Engineer: The target is a putative universal stress response protein from Megalodesulfovibrio gigas: MKLLVAHDGSPQAGKALDMAATLAKNLQAEITVVTVTPDLTYPLDELPPELAQRLNDTVAGETQALLRAVAKQMEEAGHTVKTVSRTGRPADGIIAVAKEIGADMILVGSTGKQGASRLLLGSVSGSVAQHAPVSVLVVR

The starting design is a 63-residue minibinder: MLILENKNGLEIEAEAKLYRDGDSLVLEFELDGVENDLVLPPSEVEKILKAARESDTIYIKFN

The two are predicted to dock like this:
């Protein structure tokens, strides 16, 4: 059983990661964590190329730091996880990785809104839930 | 009742509500005090609807 957790550094993604640990413990599942960062070169004429490159380098460094922290946290909790980073449209990237690894389920955090009994999704998690070829667990 | 089951027969049980959200079929359930919504892929919708009509227990099985 293979679980893919989408992680953007938010507390909601942290809850999805905790639920993945619960499932892995009880169902002997493997965990992969994916982070997809938007390509910041899309704004035309707003940034000089050198500044756009420095911004992209900073985001890449932050992405690797996030994934290292997630892997360390999970290892301390007794779980070995694989990490994957991509650039591009986040929902498309998450779904592509799910297909590449043969994921059985994708886990995403909700928007973190309280009080509603119905499904509340951000734009990325909503697009993943709508278009993924596998079950998507939205963790509140 | 929802049962998540791996290929080796390990299971997680939860009470669940089945509902539609647009074209999606969703199983709402609580596990370890955390609420979850399991959104089924389009390929599973008719299979799960049929199973839900025939039983009070819905199995989601994994490899």
């Amino acid at each position: 059983m293979k679980l893919l957790v989408a992680h953007d550094g938010s507390p909601q993604a942290g809850k999805a990661l905790d639920m993945a640990a619960t499932l892995a413990k009880n169902l002997q599942a493997e965990i992969t964590v994916v982070t997809v960062t938007p390509d910041l070169t899309y704004p035309l004429d707003e940034l000089p190329p050198e500044l756009a490159q420095r911004l992209n380098d900073t985001v890449a460094g932050e992405t690797q730091a996030l994934l290292r922290a997630v892997a360390k946290q999970m290892e301390e909790a007794g779980h070995t996880v694989k990490t994957v980073s991509r650039t591009g449209r986040p929902a498309d990237g998450i779904i592509a990785v799910a297909k590449e690894i043969g994921a059985d389920m994708i886990l995403v955090g909700s928007t973190g809104k309280q009080g509603a009994s119905r499904l509340l999704l951000g734009s990325v998690s909503g697009s993943v839930a709508q278009h993924a070829p596998v079950s998507v667990l939205v963790v509140r | 009742m929802l049962i998540l089951e791996n290929k080796n027969g390990l299971e997680i049980e939860a009470e669940a509500k089945l509902y539609r959200d647009g074209d999606s079929l969703v199983l709402e359930f609580e596990l370890d005090g955390v609420e979850n919504d399991l959104v089924l892929p389009p390929s599973e919708v008719e299979k799960i609807l049929k199973a839900a009509r025939e039983s009070d227990t819905i199995y989601i099985k994994f490899n």

How does it sit?

Analyst: Its fifth strand pairs with the target's last strand, hydrogen bonding backbone to backbone from binder Glu35, Asp37 and Val39 to target Arg140, Val138 and Val136. Binder Glu28, Glu35 and Asp37 form salt bridges with that arginine. Binder Ile12, Leu31 and Val34 cover a target helix, while Phe62 rests against target Met1, Asp104 and Met105. Every structure and binding effect here is computed; none of these binders has been made or tested.

Engineer: The first step changes binder valine 39 to isoleucine. Is predicted binding stronger or weaker?

Analyst: Neither; about equal. The longer side chain keeps the backbone bond to target Val136 and the packing on Ala129, and also reaches Leu119 and Val138. That extra contact brings no clear benefit, so the starting design remains the running best.

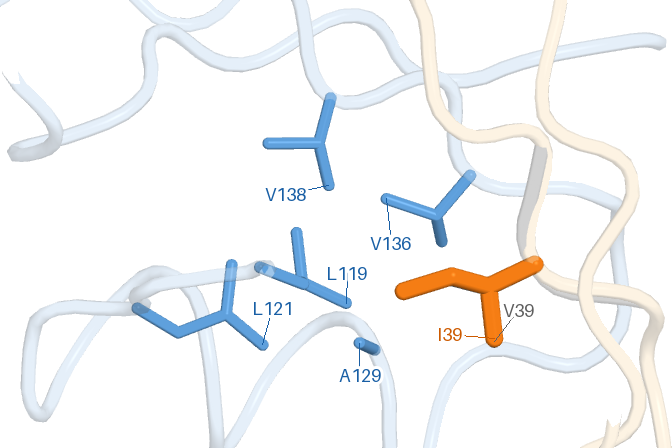
Valine 39 to isoleucine near target Leu119, Ala129 and Val138, with the old side chain gray, the new one orange and target residues blue. Throughout, dashed lines are the polar contacts of just the one model drawn; the text goes by what most predictions agree on, which may be fewer bonds.

Engineer: Does asparagine 6 to aspartate raise, lower or preserve predicted binding?

Analyst: It lowers it. Asn6, in the binder's first strand, hydrogen bonds to the backbone of target Leu27. Aspartate leans on Leu27 and bonds to the Gln28 backbone instead. Its side chain cannot donate a hydrogen bond as the amide can, which may explain the loss. Asn6 stays.

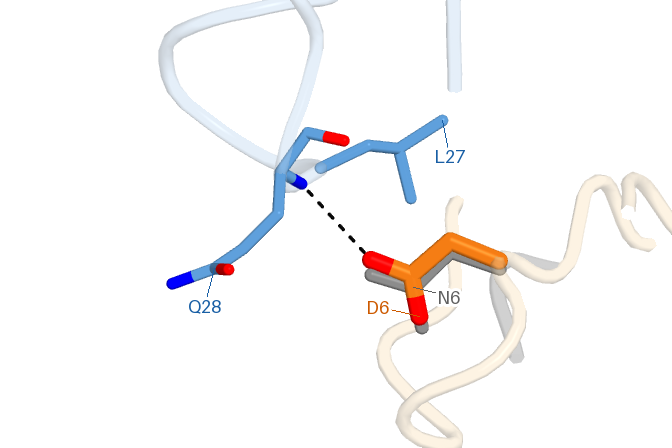
Asparagine 6 to aspartate beside target Leu27 and Gln28.

Engineer: What is the predicted consequence of lysine 47 to serine?

Analyst: None. This position in the binder's helix makes no lasting contact with the target as either residue, and the substitution is not adopted.

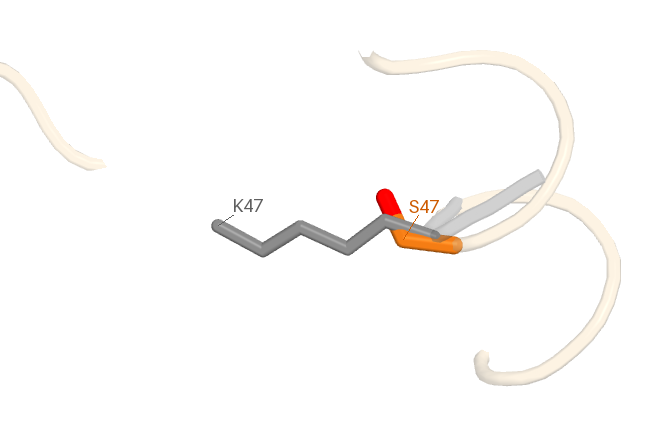
Lysine 47 to serine, with no target residue close enough to draw.

Engineer: Is predicted binding diminished by asparagine 63 to serine?

Analyst: No, it holds about level. The binder's terminal asparagine only grazes target Met1 and Asp104, whereas serine makes a backbone bond with Met1 and a hydrogen bond to Asp104. Bonds at a chain end may be too exposed to add much. The running best stands.

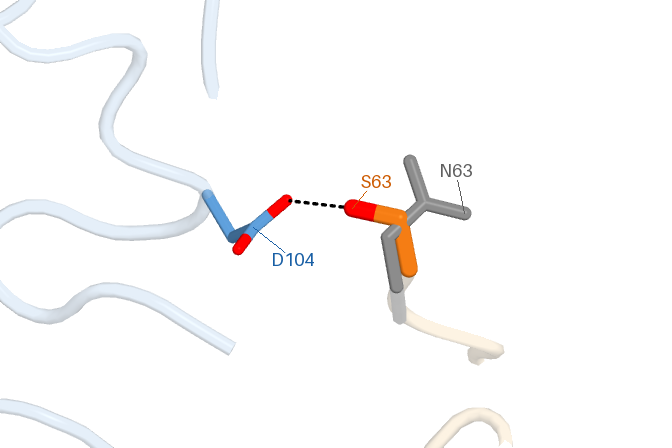
Asparagine 63 to serine beside target Asp104.

Engineer: Give me a call on isoleucine 12 to glutamine, leucine 31 to tryptophan, asparagine 36 to arginine and asparagine 63 to arginine together: keep, cut or indifferent?

Analyst: Cut; predicted binding worsens sharply. The variant has no reliable placement on the target. Binder Ile12 originally packs against target Leu23, Asn26 and Leu27, Leu31 against Met19 and Thr22, and Asn36 against Leu137. Polarity, bulk and charge could each disturb this largely hydrophobic surface, but their effects cannot be separated.

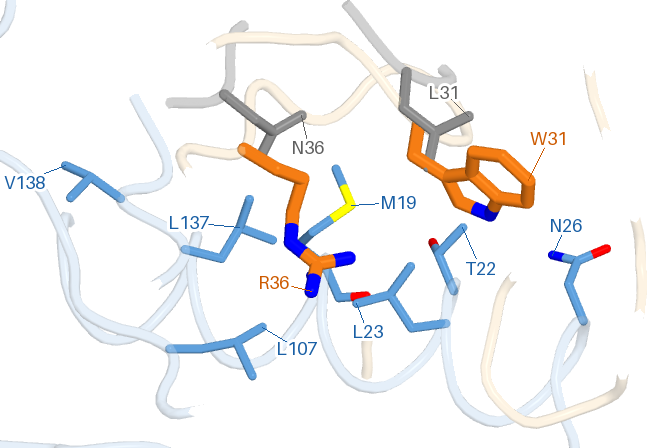
Asparagine 36 to arginine and leucine 31 to tryptophan, overlaid on the earlier pose near target Met19, Thr22 and Leu137.

Engineer: Does phenylalanine 62 to isoleucine leave predicted binding unchanged?

Analyst: No, it goes down. From the binder's sixth strand, both residues touch target Met1, Asp104 and Met105, so the contacts alone do not explain it. Perhaps a flat ring fits those methionines better than a smaller, branched side chain. Phe62 is retained.

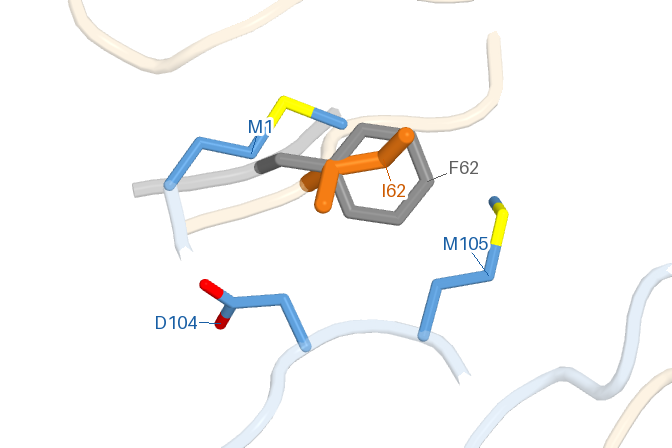
Phenylalanine 62 to isoleucine against target Met1, Asp104 and Met105.

Engineer: With glutamate 35 to proline, is binding expected to be stronger or weaker?

Analyst: About the same. Proline gives up the salt bridge to target Arg140 but keeps the backbone bond and packing there. That salt bridge seems dispensable, possibly because binder Glu28 and Asp37 also engage the arginine. The running best does not change.

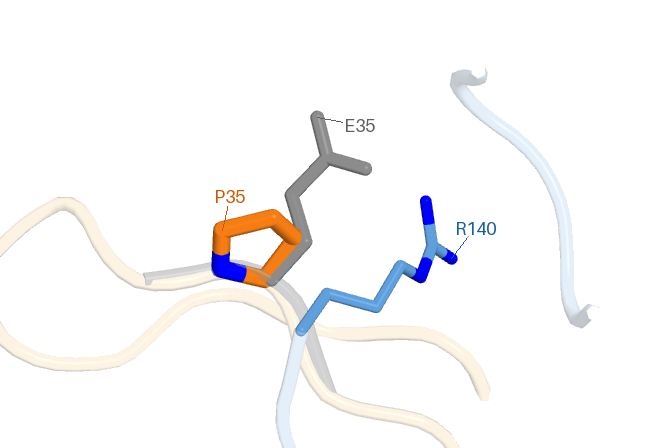
Glutamate 35 to proline beside target Arg140.

Engineer: Take glutamate 35 to threonine, aspartate 37 to glutamate, valine 39 to isoleucine and proline 42 to phenylalanine. Do they raise, lower or preserve predicted binding?

Analyst: They lower it greatly, and are dropped. No dependable pose emerges. Ile39 is tolerated alone, so suspicion falls on the others or the combination. Glutamate at 37 lengthens a side chain that sits by target Leu119 and Arg140, while phenylalanine adds bulk at the start of the binder's helix, where Pro42 just brushes target Ala132.

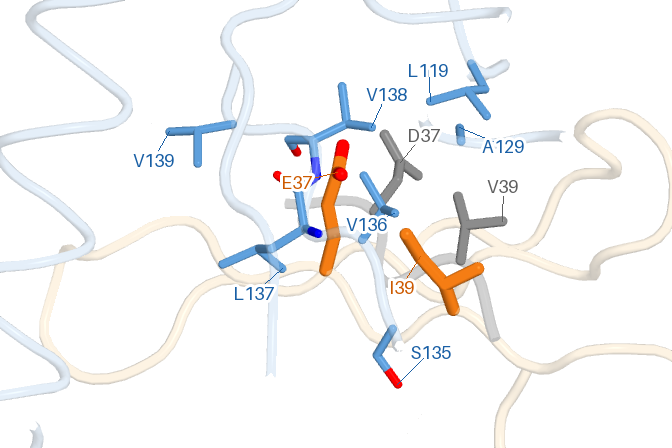
Aspartate 37 to glutamate and valine 39 to isoleucine, overlaid on the earlier pose near target Leu119, Ala129 and Val138.

Engineer: What verdict describes the predicted effect of leucine 10 to aspartate, serine 24 to leucine, asparagine 36 to valine and valine 39 to isoleucine?

Analyst: Improvement. This becomes the running best. In the binder's fourth strand, Leu24 reaches target Ala129 and Gln130, where serine has no steady partner. Val36 extends asparagine's contact with target Leu137 to Met19 and Val139, and Ile39 packs on target Leu119 and Val138 in place of Ala129. Asp10 keeps target Leu27 but loses Gln28.

Better hydrophobic coverage is a plausible cause, and valine also suits a strand. No single substitution can take the credit, though, and Ile39 alone makes little difference.

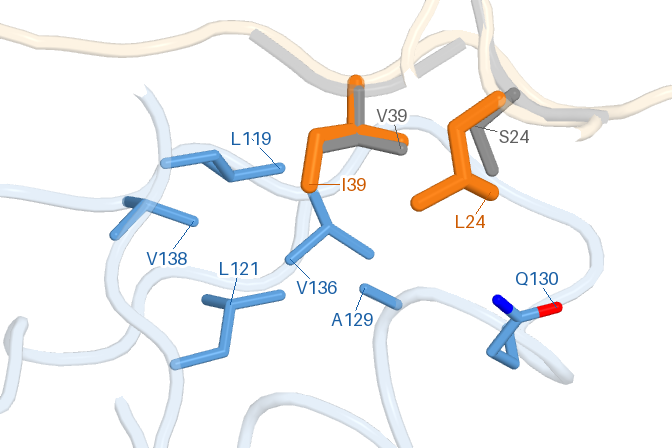
Valine 39 to isoleucine and serine 24 to leucine near target Leu119, Ala129, Gln130 and Val138.

Engineer: On that design, do aspartate 37 to threonine, leucine 38 to phenylalanine, proline 41 to serine and asparagine 63 to leucine diminish predicted binding?

Analyst: Yes, severely. The variant finds no convincing position on the target and is discarded. Threonine cannot reproduce Asp37's salt bridge to target Arg140, phenylalanine may crowd Leu38's place against target Met105 and Leu137, and serine lacks the ring that Pro41 lays on target Pro133, Val134 and Ser135. Any of these could contribute.

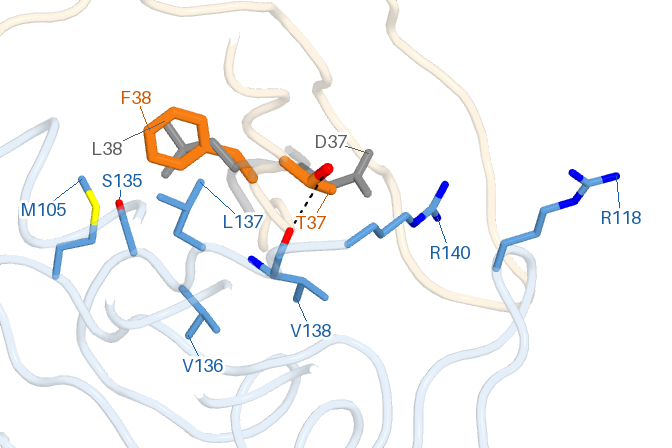
Aspartate 37 to threonine and leucine 38 to phenylalanine near target Met105, Leu137 and Arg140.

Engineer: Keep, cut or indifferent on leucine 4 to phenylalanine, isoleucine 12 to alanine, glutamate 35 to glutamine and valine 36 to isoleucine?

Analyst: Cut; computed binding is far weaker. Binder Phe4 gains packing on target Leu27, but Ala12 hardly reaches Asn26 and Leu27, where isoleucine packs. Ile36 loses target Val139, and Gln35 loses the Arg140 salt bridge. Since Pro35 gives up that bridge harmlessly, the lost packing is the likelier problem.

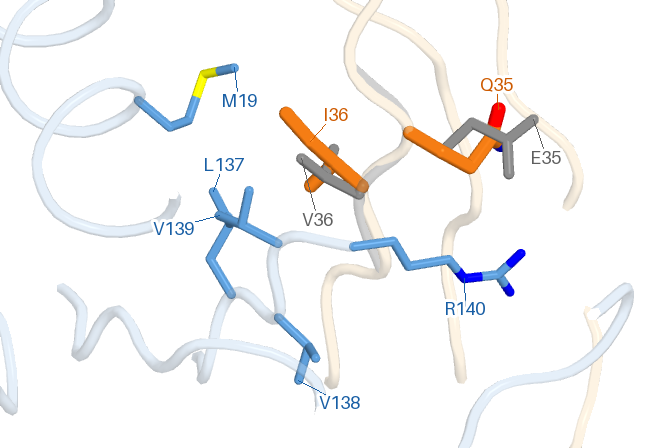
Valine 36 to isoleucine and glutamate 35 to glutamine near target Met19, Leu137, Val139 and Arg140.

Engineer: Do isoleucine 12 to phenylalanine, glutamate 35 to arginine, aspartate 37 to threonine and phenylalanine 62 to methionine leave predicted binding unchanged?

Analyst: No, it falls a long way. The backbone pairing survives, but positions 35 and 37 both lose their salt bridges to target Arg140, and binder Arg35 puts a positive charge beside it, probably causing repulsion. Phe12 only skims target Asn26 and Leu27, while Met62 keeps phenylalanine's partners. The blame cannot be apportioned, and none is carried forward.

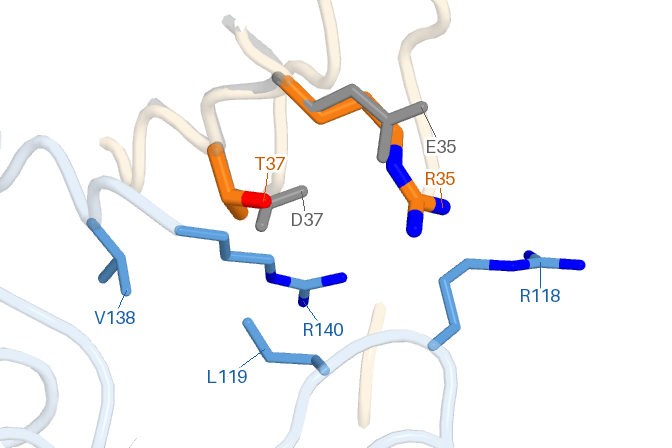
Aspartate 37 to threonine and glutamate 35 to arginine near target Leu119, Val138 and Arg140.

Engineer: Stronger or weaker predicted binding for leucine 40 to glycine?

Analyst: Weaker. Either residue scarcely meets target Ser135, yet the whole binder shifts. Its Glu44 and Val45 gain contacts around target Val134 and Ser135, while its Asn6 and Asp10 lose target Leu27 and its Ile12 loses Asn26. Glycine may loosen the loop that follows the pairing strand, so Leu40 stays.

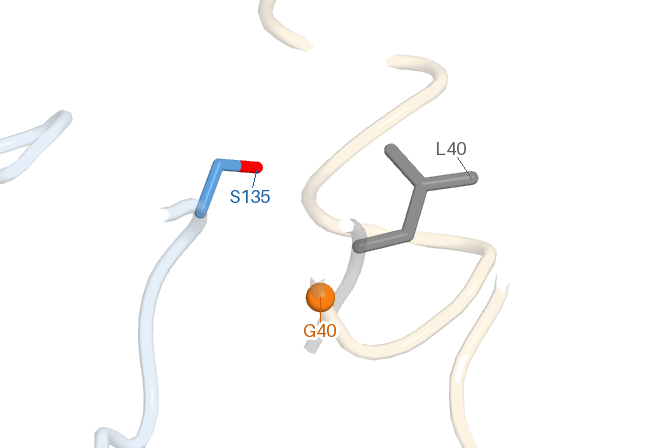
Leucine 40 to glycine near target Ser135.

Engineer: Is predicted binding raised, lowered or preserved by lysine 17 to tyrosine, proline 41 to tryptophan, phenylalanine 62 to isoleucine and asparagine 63 to lysine?

Analyst: Lowered, by a wide margin. Binder position 17 stays clear of the target. Trp41 spreads to target Ala132 and makes a backbone bond to Ser135, but Lys63 loses the backbone bond to target Met1 that Asn63 has in the running best. Ile62 is unfavorable alone in the starting design and probably contributes here. The set is dropped.

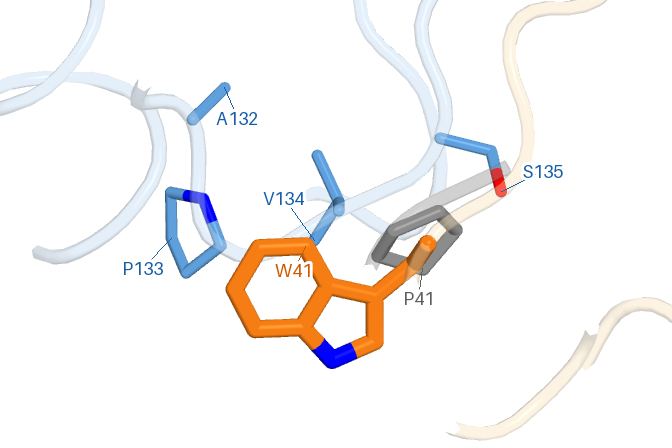
Proline 41 to tryptophan beside target Ala132, Pro133, Val134 and Ser135.

Engineer: Sum up the predicted effect of glutamate 28 to glutamine, leucine 31 to tyrosine, aspartate 32 to glutamate and phenylalanine 62 to glycine.

Analyst: Decline, and a steep one. Binder Gln28 forfeits the salt bridge to target Arg140, and Gly62 leaves the patch around target Met1 and Met105. Tyr31 and Glu32 both hydrogen bond to target Asn26, but Asp32's bond to target Thr22 goes, as do binder contacts from Asn6, Asp10 and Ile12. The new bonds apparently cannot cover those losses, and the running best holds.

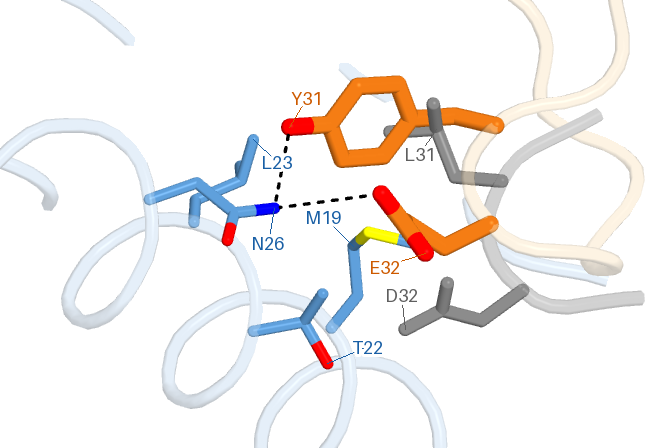
Leucine 31 to tyrosine and aspartate 32 to glutamate near target Met19, Thr22, Leu23 and Asn26.

Engineer: Is predicted binding diminished by glutamate 11 to lysine?

Analyst: No, it is essentially level. In the binder's second strand, glutamate grazes target Leu27, and lysine grazes Asn26 as well. Neither has a charged partner there, which may be why reversing the charge matters so little. Glu11 remains.

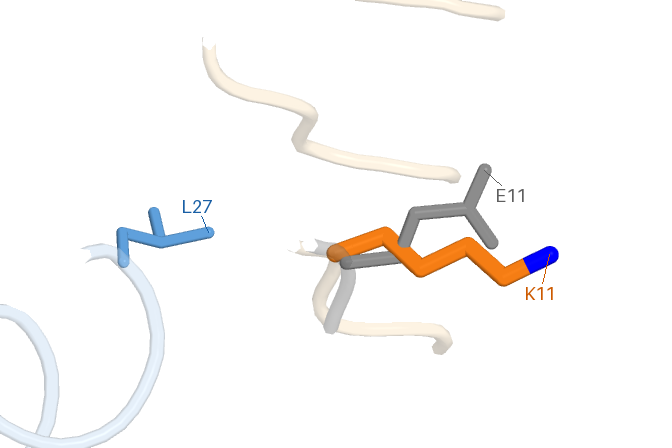
Glutamate 11 to lysine near target Leu27.

Engineer: Your call on alanine 16 to serine: keep, cut or indifferent?

Analyst: Keep; predicted binding improves, making this the running best. Neither residue in this binder loop has a steady target contact, so the interface does not explain the gain. An effect on the binder's own shape is possible but unproven.

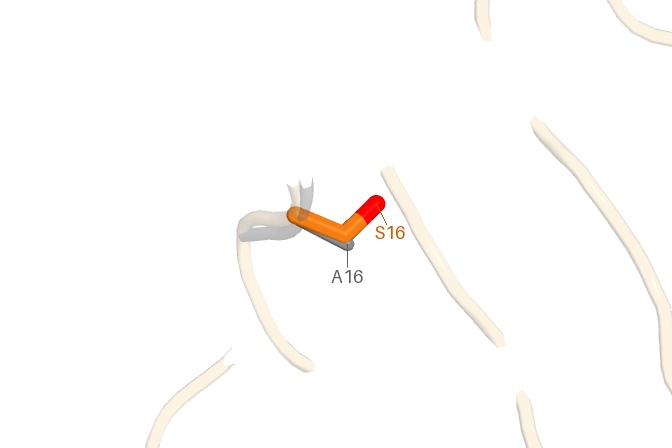
Alanine 16 to serine, with no target residue close enough to draw.

Engineer: Does isoleucine 39 to histidine leave predicted binding unchanged?

Analyst: No, it drops. Histidine keeps the backbone bond to target Val136 and the contact with Val138, and touches Ala129, but stops packing on Leu119 and Val136. Binder Leu24 also loses target Ala129. A polar ring seems to suit this hydrophobic spot less well than isoleucine, which stays.

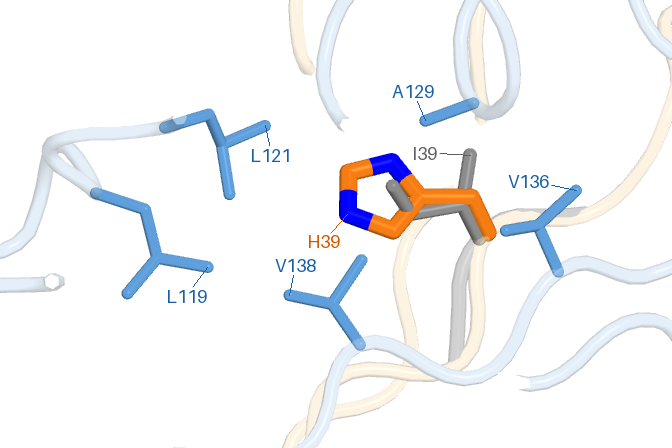
Isoleucine 39 to histidine among target Leu119, Ala129, Val136 and Val138.

Engineer: Which design is best overall?

Analyst: The one carrying Asp10, Ser16, Leu24, Val36 and Ile39. It is predicted to bind far better than the start, with a confidently modelled interface: MLILENKNGDEIEAESKLYRDGDLLVLEFELDGVEVDLILPPSEVEKILKAARESDTIYIKFN

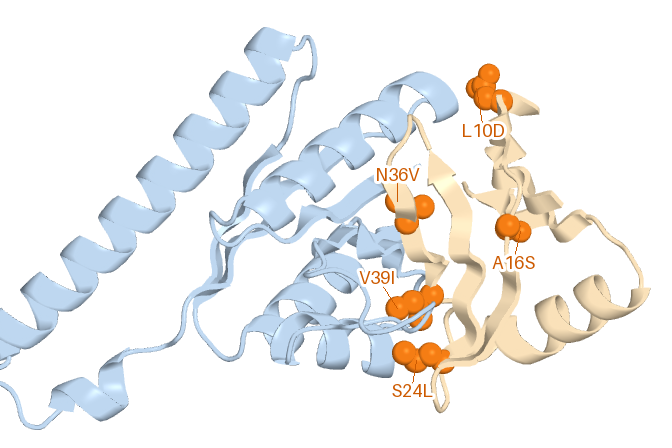
The final complex, with the target pale blue, the binder pale orange and side chains that differ from the start as orange spheres.

Engineer: What does this target want from a binder?

Analyst: The predictions favor a strand paired with target Val136 to Arg140 and lined with modest hydrophobic side chains: binder Val36, Leu38, and isoleucine or valine at 39. Around it, they favor Phe62 on the target's methionines and Asn6 bonding to target Leu27. The best design also has Ile12 and Leu31 on the target helix, Leu24 by target Ala129, and Pro41 by target Val134, though none of these is changed alone. Acidic residues suit target Arg140, notably binder Glu28 and Asp37, while the charge at 35 looks optional.

Away from direct packing, the predictions favor Ser16 and Leu40. They argue against aspartate at 6, histidine at 39, glycine at 40 and isoleucine at 62. More tentatively, they argue against stripping the acids around target Arg140, placing a positive charge beside it, or disrupting the packing at binder position 12.